# Substitutions in a minibinder against an archaeal metallo-beta-lactamase domain protein

The target is a metallo-beta-lactamase domain-containing protein from a Nitrosopumilaceae archaeon.

Target sequence: MQNFSYIVEDESTQEVIIIDPSWDLEKLTKIINEQNLNPKYIVNTHWHDDHTRGNEDLAKELGVNIIQHKASHLKNDLTVSDGDSIKFGCSELAVYHTPGHSKDSICLVGDGKIFSGDTLFVGNCGRVDLPGGSSKELYHSLFDAIGNLDDNLVLYPGHDYGSSQTSTIGMEKQTNPVMQKTSEAEFVERMGG

Starting binder sequence: LRRQRLYIIGANGNILLYMDVAADYSEVSYEIDEEGLTPEQLEKLKKKGEKMKKFLLKQREKQ

Predicted complex (target, then binder):
């Protein structure tokens, strides 16, 4: 499992977004209280339980809405689509719809960062063999969406599955086996259909 | 200009690592929740935290 959750703060206003709250909600709320942060949204990169299990309790405690991609089949308060932005304080995160691991998978991009959920890991990618998974969709998400983003984006994945915990999009293009561009057919065969 | 501060929280068999990353990467710190860790687990987490901190601080040089 080895999940990451994130709190993204607009420094000018202290408004925050919470990405993929999982098990350790007391640490999340402790940070919010100690740093005097102003929570605005919970945002999920996709619907899987290990990225959403903290949603209900944390949203109730903080009094905030939950944002998910419109293809999510979980209960949520607001939806987003490809090309939308999520605004907080004077900051925003751009939404990229990146299906493949799940139909509702998104990446969130802003301020030199990409929060990739389970679409892209350091040195790997999300599995596509669960219900709603598609290697064909993942191919286009990796090469037509993520591959066109700024190489300097620092990668913040949903899980600590890599041999390194840190990378950039540019580094992943050079070293990640799944980011070595091939034909769609070759990629689909490599991912096991 | 960078304006988003980041807090990184590990959970569920992840390294119990909390990181505080300044928006401009001028300051990066981390804490490890040491409760229930063996000395070997703690040393492994400290090495990973230092490597991650070093990488993030280096992003400042790319501005």
């Amino acid at each position: 499992m080895q999940n990451f959750s994130y709190i993204v703060e607009d420094e000018s206003t202290q408004e925050v977004i919470i990405i993929d709250p999982s098990w350790d909600l007391e640490k999340l709320t402790k940070i919010i209280n100690e740093q005097n942060l102003n929570p605005k949204y919970i945002v999920n990169t996709h619907w899987h339980d290990d990225h959403t299990r903290g949603n209900e309790d944390l949203a109730k405690e903080l009094g905030v809405n939950i944002i998910q991609h419109k293809a999510s089949h979980l209960k949520n308060d607001l939806t987003v689509s490809d090309g939308d932005s999520i605004k907080f304080g004077c900051s925003e995160l751009a939404v990229y719809h990146t299906p493949g691991h799940s139909k509702d998978s998104i990446c969130l991009v802003g301020d030199g960062k990409i929060f990739s959920g389970d679409t892209l890991f350091v040195g790997n990618c999300g599995r596509v063999d669960l219900p709603g998974g598609s290697s064909k969709e993942l191919y286009h998400s990796l090469f037509d969406a993520i591959g066109n983003l700024d190489d300097n984006l620092v990668l913040y994945p949903g899980h600590d599955y890599g041999s390194s915990q840190t990378s950039t999009i540019g580094m992943e293009k050079q070293t990640n086996p799944v980011m070595q561009k091939t034909s769609e057919a070759e990629f689909v065969e490599r991912m096991g259909g | 200009l960078r304006r988003q501060r980041l807090y990184i929280i590990g959970a569920n068999g992840n390294i119990l690592l909390y990181m505080d990353v300044a928006a401009d990467y001028s300051e990066v710190s981390y804490e490890i929740d040491e409760e229930g860790l063996t000395p070997e687990q703690l040393e492994k987490l400290k090495k990973k935290g230092e490597k991650m901190k070093k990488f993030l601080l280096k992003q400042r040089e790319k501005q």

All structures and binding effects described here are computed predictions, not measurements.

## Trial 1: R3Y and N14H

When R3Y and N14H are modelled together, the complex is strongly destabilized relative to the starting design, which remains the reference. Binder Y3 keeps the loop's backbone pairing with target E11 but loses the backbone hydrogen bond to target D111. Binder N14, in another loop, rests on target Q2 and bonds to the backbone of target N3, whereas histidine finds no steady partner. Either loss could contribute.

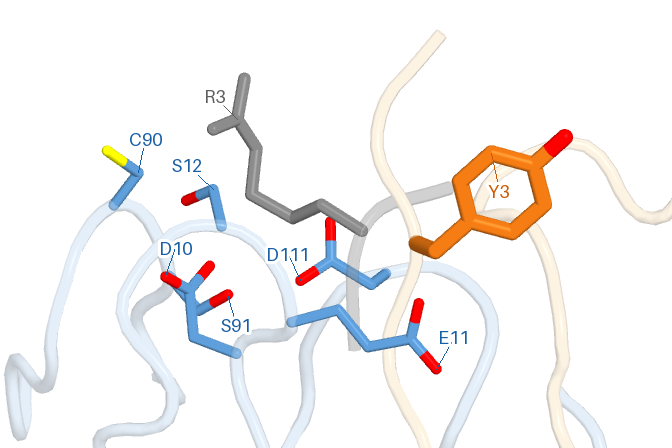
R3Y near target E11, S91 and D111, with the old side chain gray, the new one orange and target residues blue. Only one of the repeated predictions is pictured each time, with dashes for its possible hydrogen bonds; the text goes by what most predictions agree on, which may be fewer bonds.

## Trial 2: Q4M and R60G

The Q4M/R60G variant is predicted to bind better and becomes the reference. Position 4, on the binder's first strand, lies against target V8, F88, S91 and D111. Methionine gives up glutamine's hydrogen bond to the backbone of target E92 but also reaches target L93 and G110. A flexible, nonpolar side chain plausibly suits this largely hydrophobic pocket. Binder helix position 60 has no steady target contact before or after, so Q4M is the likelier cause, though it is not isolated.

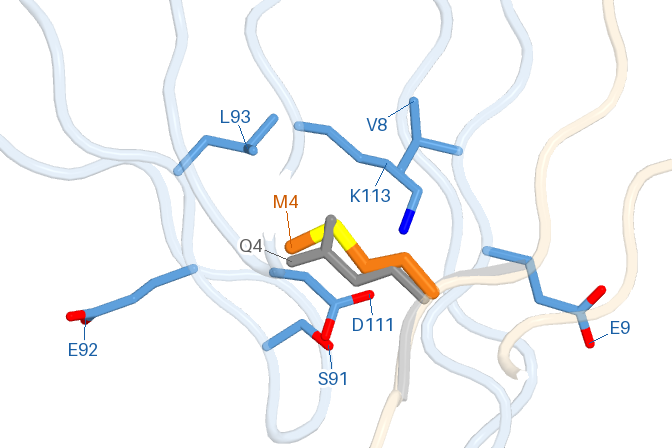
Q4M among target V8, S91, L93 and D111.

## Trial 3: R3I and A11L

For R3I with A11L, predicted affinity is flat, and the reference stands. Binder I3 preserves arginine's backbone bonds to target E11 and D111, while its packing moves from target C90 to S91. On the first strand, binder L11 keeps the pairing with target N3 and adds contact with target W23. The preserved backbone bonds may explain the tolerance.

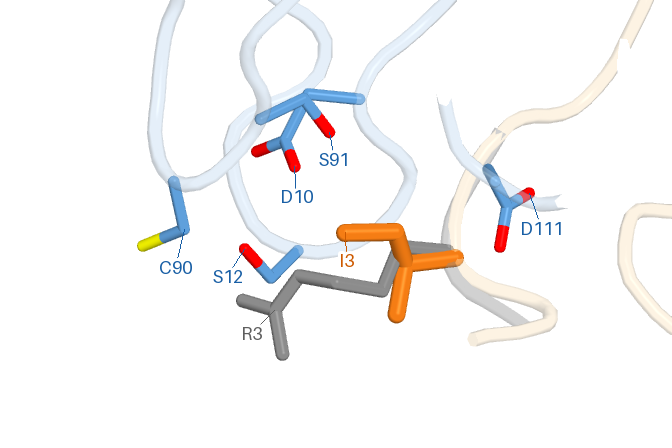
R3I beside target C90, S91 and D111.

## Trial 4: N12H and K48R

N12H with K48R is a probable wash in the model, so neither is kept. Binder loop residue N12 only grazes target M1 and Q2, while histidine lies against target Q2 and hydrogen-bonds to target D160. On the binder helix, R48 retains lysine's salt bridge to target D160 and contact with target Q165, adding a bond to the backbone of target G162. These extra polar contacts may only repay the cost of displacing water.

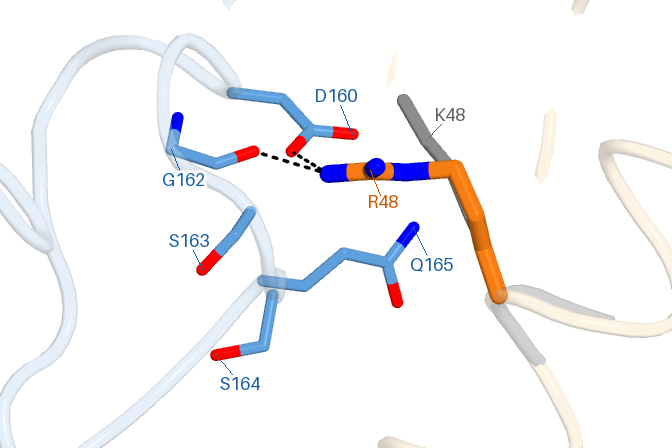
K48R near target D160, G162 and Q165.

## Trial 5: A11Y and L57E

The A11Y/L57E variant, modelled with the target, is seemingly a stronger binder and becomes the reference. Binder A11 offers only backbone pairing with target N3. Tyrosine keeps that and spreads its ring across target N3, S5, S22, W23 and D24. Binder helix position 57 makes no steady target contact as either residue. The added surface coverage is a plausible explanation, but an indirect effect of L57E cannot be excluded.

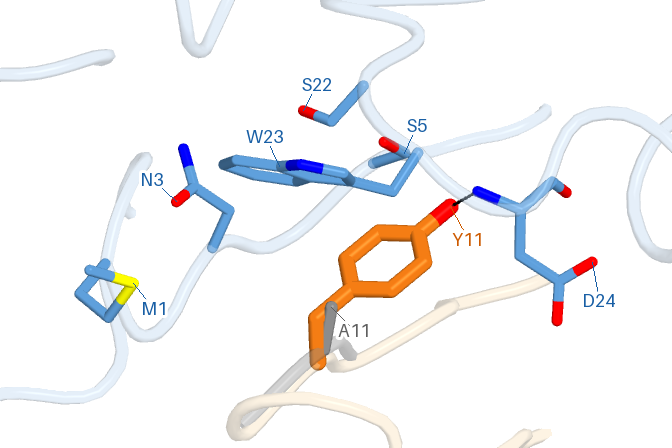
A11Y with target N3, S5, S22, W23 and D24.

## Trial 6: Y7F and I9E

Y7F with I9E is a large predicted loss for binding and is dropped. In the reference's first strand, binder Y7 pairs with target I7 and hydrogen-bonds to target E9, while binder I9 pairs with target S5 and nestles against target I7, L28 and I31. In the variant the strand slips by two residues: binder F7 pairs with target S5, and binder E9 with target N3. Binder R3 also loses its backbone bonds. A charge is costly to bury in a hydrophobic patch, which may drive the slip, although the missing tyrosine hydroxyl could contribute.

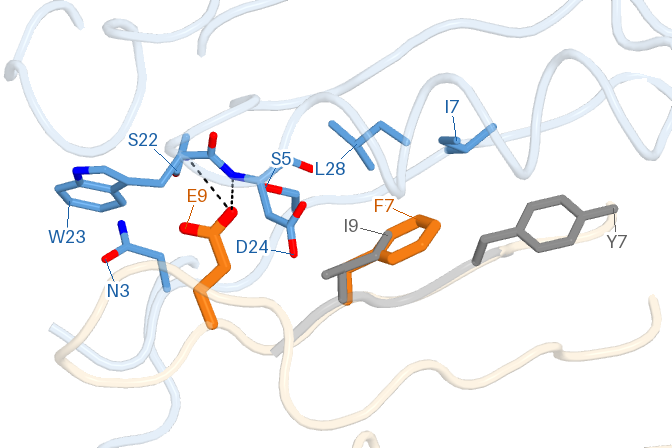
Y7F and I9E near target N3, S5, I7 and W23, with the old binder laid onto the new pose.

## Trial 7: K48I

When K48I is modelled, the complex is stabilized, and this variant becomes the reference. The binder helix loses its salt bridge to target D160 but still touches target Q165. Elsewhere, binder R5 gains a salt bridge to target E11, and binder R2 and Y11 gain hydrogen bonds to target D111 and S5, respectively. The lysine's ion pair appears dispensable, and isoleucine may help the binder settle more favorably overall.

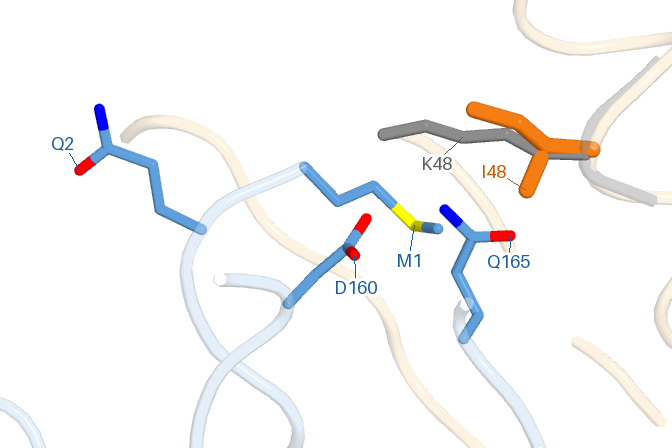
K48I beside target M1, D160 and Q165.

## Trial 8: M4Q and Y25F

The M4Q/Y25F variant is predicted to bind far worse, leaving the reference unchanged. Binder Q4 hydrogen-bonds to target S91, D111 and K113 but abandons methionine's packing against target V8, F88 and L93. Binder loop residue Y25 merely brushes the target, and phenylalanine has no steady contact. Together with trial 2, this suggests that nonpolar filling at position 4 is worth more than polar bonds, though both trials include a second substitution.

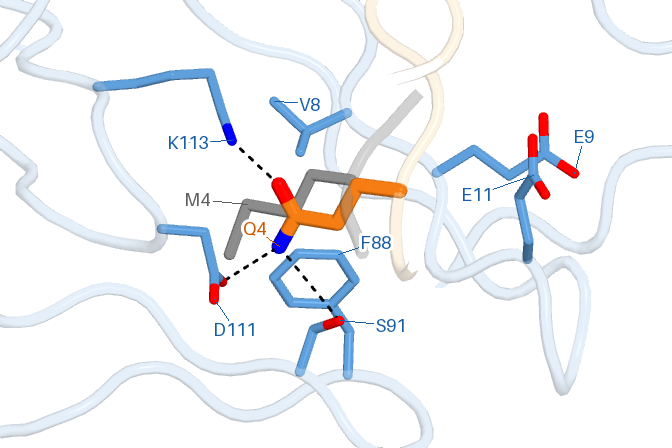
M4Q among target V8, F88, S91, D111 and K113.

## Trial 9: L17R and F55G

For L17R with F55G, computed affinity is sharply down, and both are discarded. On the binder's second strand, position 17 trades contact with target M1 for a salt bridge to target D24. Binder F55 covers target T166, S167 and M171, whereas glycine scarcely reaches T166. Removing the ring strips away packing, and glycine may also loosen the helix, but the two substitutions' effects cannot be separated.

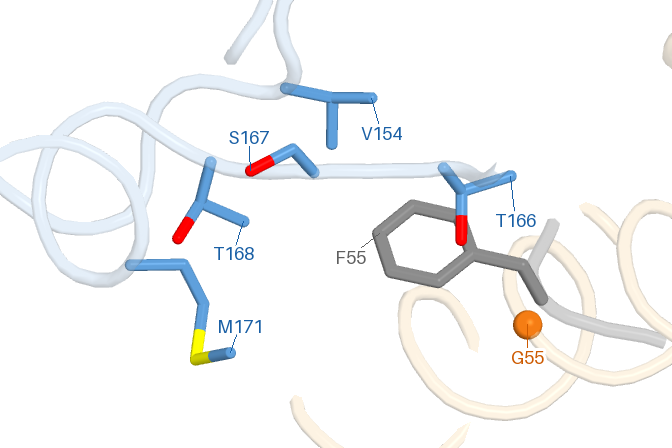
F55G facing target T166, S167 and M171.

## Trial 10: L6S and I48L

L6S with I48L is a probable impairment in the model, so the reference holds. Binder L6, on the first strand, fits against target Y6, K113, F115 and Y156. Serine retains only target Y156, to which it hydrogen-bonds. Binder L48 keeps contact with target Q165 and adds target M1. Lost hydrophobic packing at position 6 seems a likelier cause than the conservative helix change.

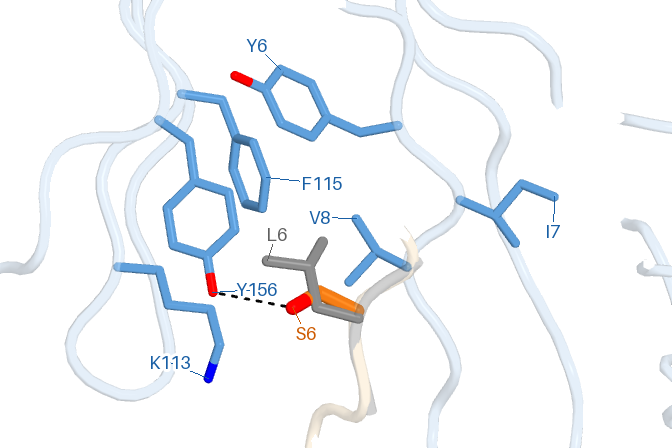
L6S among target Y6, K113, F115 and Y156.

## Trial 11: I15F and L17F

The I15F/L17F variant, modelled in the complex, appears a much weaker binder and is set aside. Binder loop residue I15 makes a backbone hydrogen bond to target D24 and lies against target D24, K27 and L28, while binder L17 touches target M1. Neither phenylalanine holds a steady target contact. The rings may be too bulky for the arrangement that the aliphatic side chains allow.

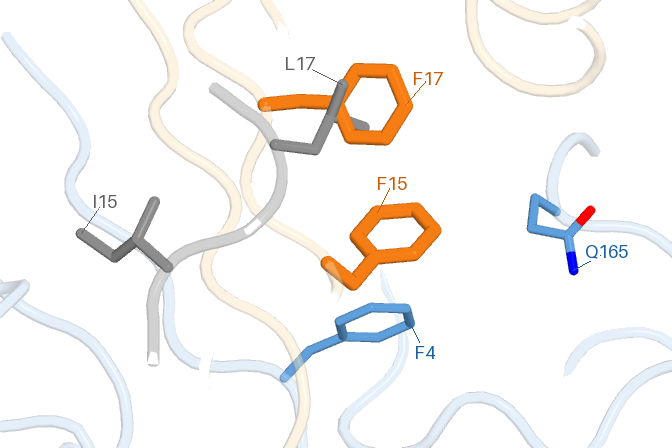
I15F and L17F with target F4 and Q165, the old binder overlaid on the new pose.

## Trial 12: A23V

A23V is a large computed loss for binding and is not kept. Binder loop residue A23 hydrogen-bonds through its backbone to target E11, and valine replaces that bond with packing. Binder R2, M4 and I15 also lose backbone bonds to the target. The branched side chain may distort the loop, but the local contacts do not fully explain so large an effect.

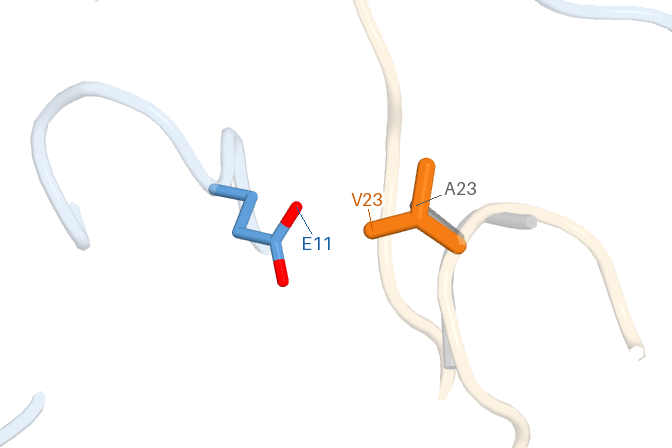
A23V beside target E11.

## Trial 13: R2Y and Y11N

When R2Y and Y11N are modelled, the stability of the complex is essentially unaffected, and the reference stays. Binder loop position 2 exchanges a backbone bond to target D111 for packing against it. Binder N11 loses tyrosine's side-chain contacts with target N3, S5 and W23 but keeps backbone pairing with target Q2 and N3. This tempers the reading of trial 5: either the ring is dispensable or other new contacts compensate.

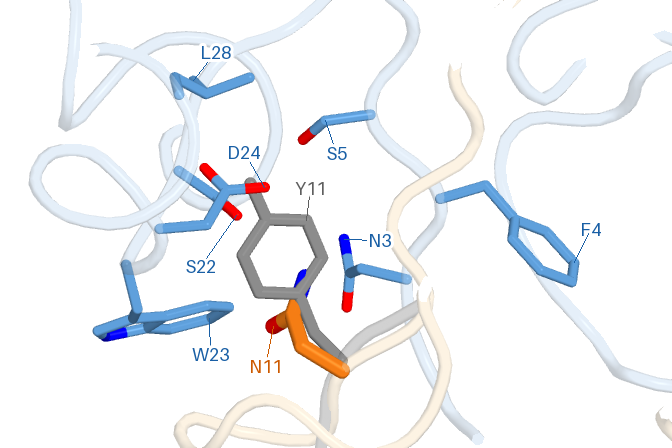
Y11N near target N3, S5 and W23.

## Trial 14: Y11R and L16D

The Y11R/L16D variant is expected to bind worse and is dropped. Binder R11 still pairs with target N3, bonds to target S5 and touches target W23, and it adds bonds to the backbone of target P21, W23 and D24. On the second strand, binder L16 contacts target M1, whereas aspartate sits close to target D24. Repulsion between these carboxylates is a reasonable, though unisolated, explanation.

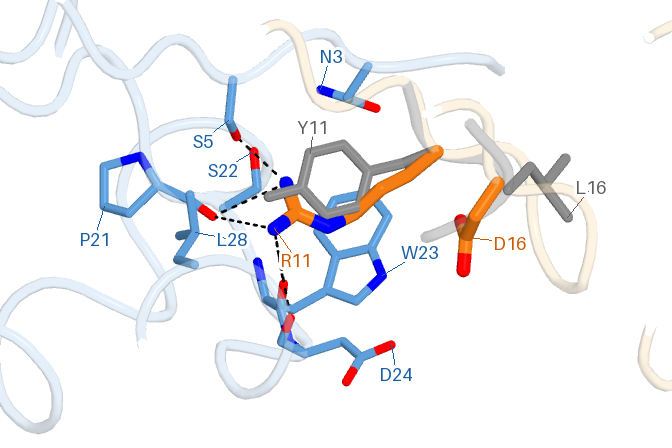
Y11R and L16D near target S5, P21, W23 and D24.

## Trial 15: L6W and L16F

For L6W with L16F, predicted affinity falls steeply, so the reference is retained. Binder W6 reaches target V8 and hydrogen-bonds to target Y156 but loses leucine's contacts with target Y6 and F115. Binder position 16 moves from target M1 to the charged target D24, a less natural partner for a nonpolar side chain. Alongside trial 10, this hints that position 6 suits a medium-sized hydrophobic residue, though L16F may share responsibility.

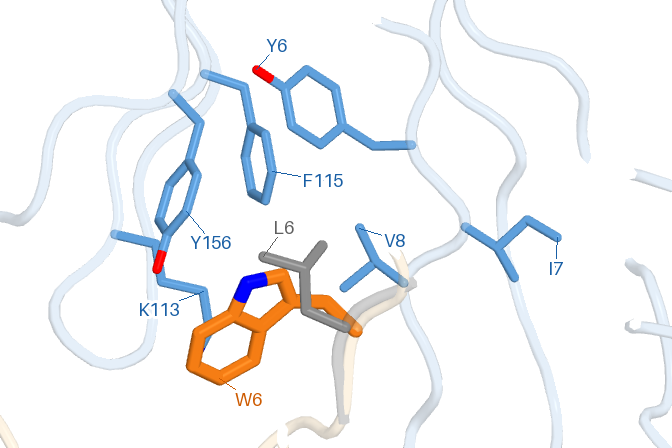
L6W among target Y6, V8, F115 and Y156.

## Trial 16: I9F

I9F is a probable wash for modelled binding and is not carried forward. Binder F9 keeps the backbone pairing with target S5 and the packing against target I7 and L28, exchanging contact with target Y6 for I31. This patch seems to accept a larger hydrophobic side chain without rewarding it.

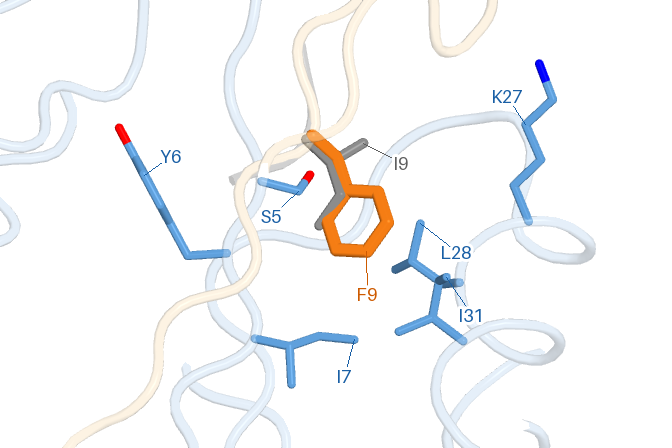
I9F against target S5, I7, L28 and I31.

## The resulting design

The best design is the reference set in trial 7. It carries Q4M, A11Y, K48I, L57E and R60G and is predicted to bind far better than the start.

Final binder sequence: LRRMRLYIIGYNGNILLYMDVAADYSEVSYEIDEEGLTPEQLEKLKKIGEKMKKFLEKQGEKQ

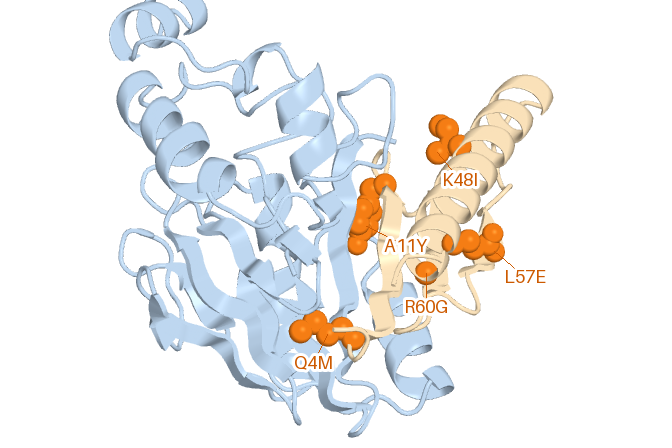
The whole final complex, with the target pale blue, the binder pale orange and side chains that differ from the start as orange spheres.

## What this target wants from a binder

The predictions favor a binder strand that pairs with the target's N-terminal strand and the loop just after it, with binder positions 3, 5, 7, 9 and 11 opposite target E11, E9, I7, S5 and N3. Along it they favor methionine at position 4 for the pocket of target V8, F88 and L93, leucine at 6 against the target's aromatic cluster, and a hydrophobic residue such as isoleucine or phenylalanine at 9. Tyrosine at 7 supplies both packing and a hydrogen bond. Position 11 is more permissive: tyrosine covers more surface, but backbone pairing is the constant feature.

On the binder helix, the predictions favor isoleucine over lysine at 48 and support keeping phenylalanine at 55 against target T166 and M171. They also favor alanine over valine at binder position 23 and, less certainly, aliphatic residues at 15 to 17.

The changes to avoid, mostly inferred from paired substitutions, are polar residues at binder positions 4 and 6, negative charge at 9 or near target D24, glycine at 55, and bulky rings at 6 or 15 to 17. Added hydrogen bonds and salt bridges seldom improve predicted binding when hydrophobic packing or backbone pairing is lost in exchange.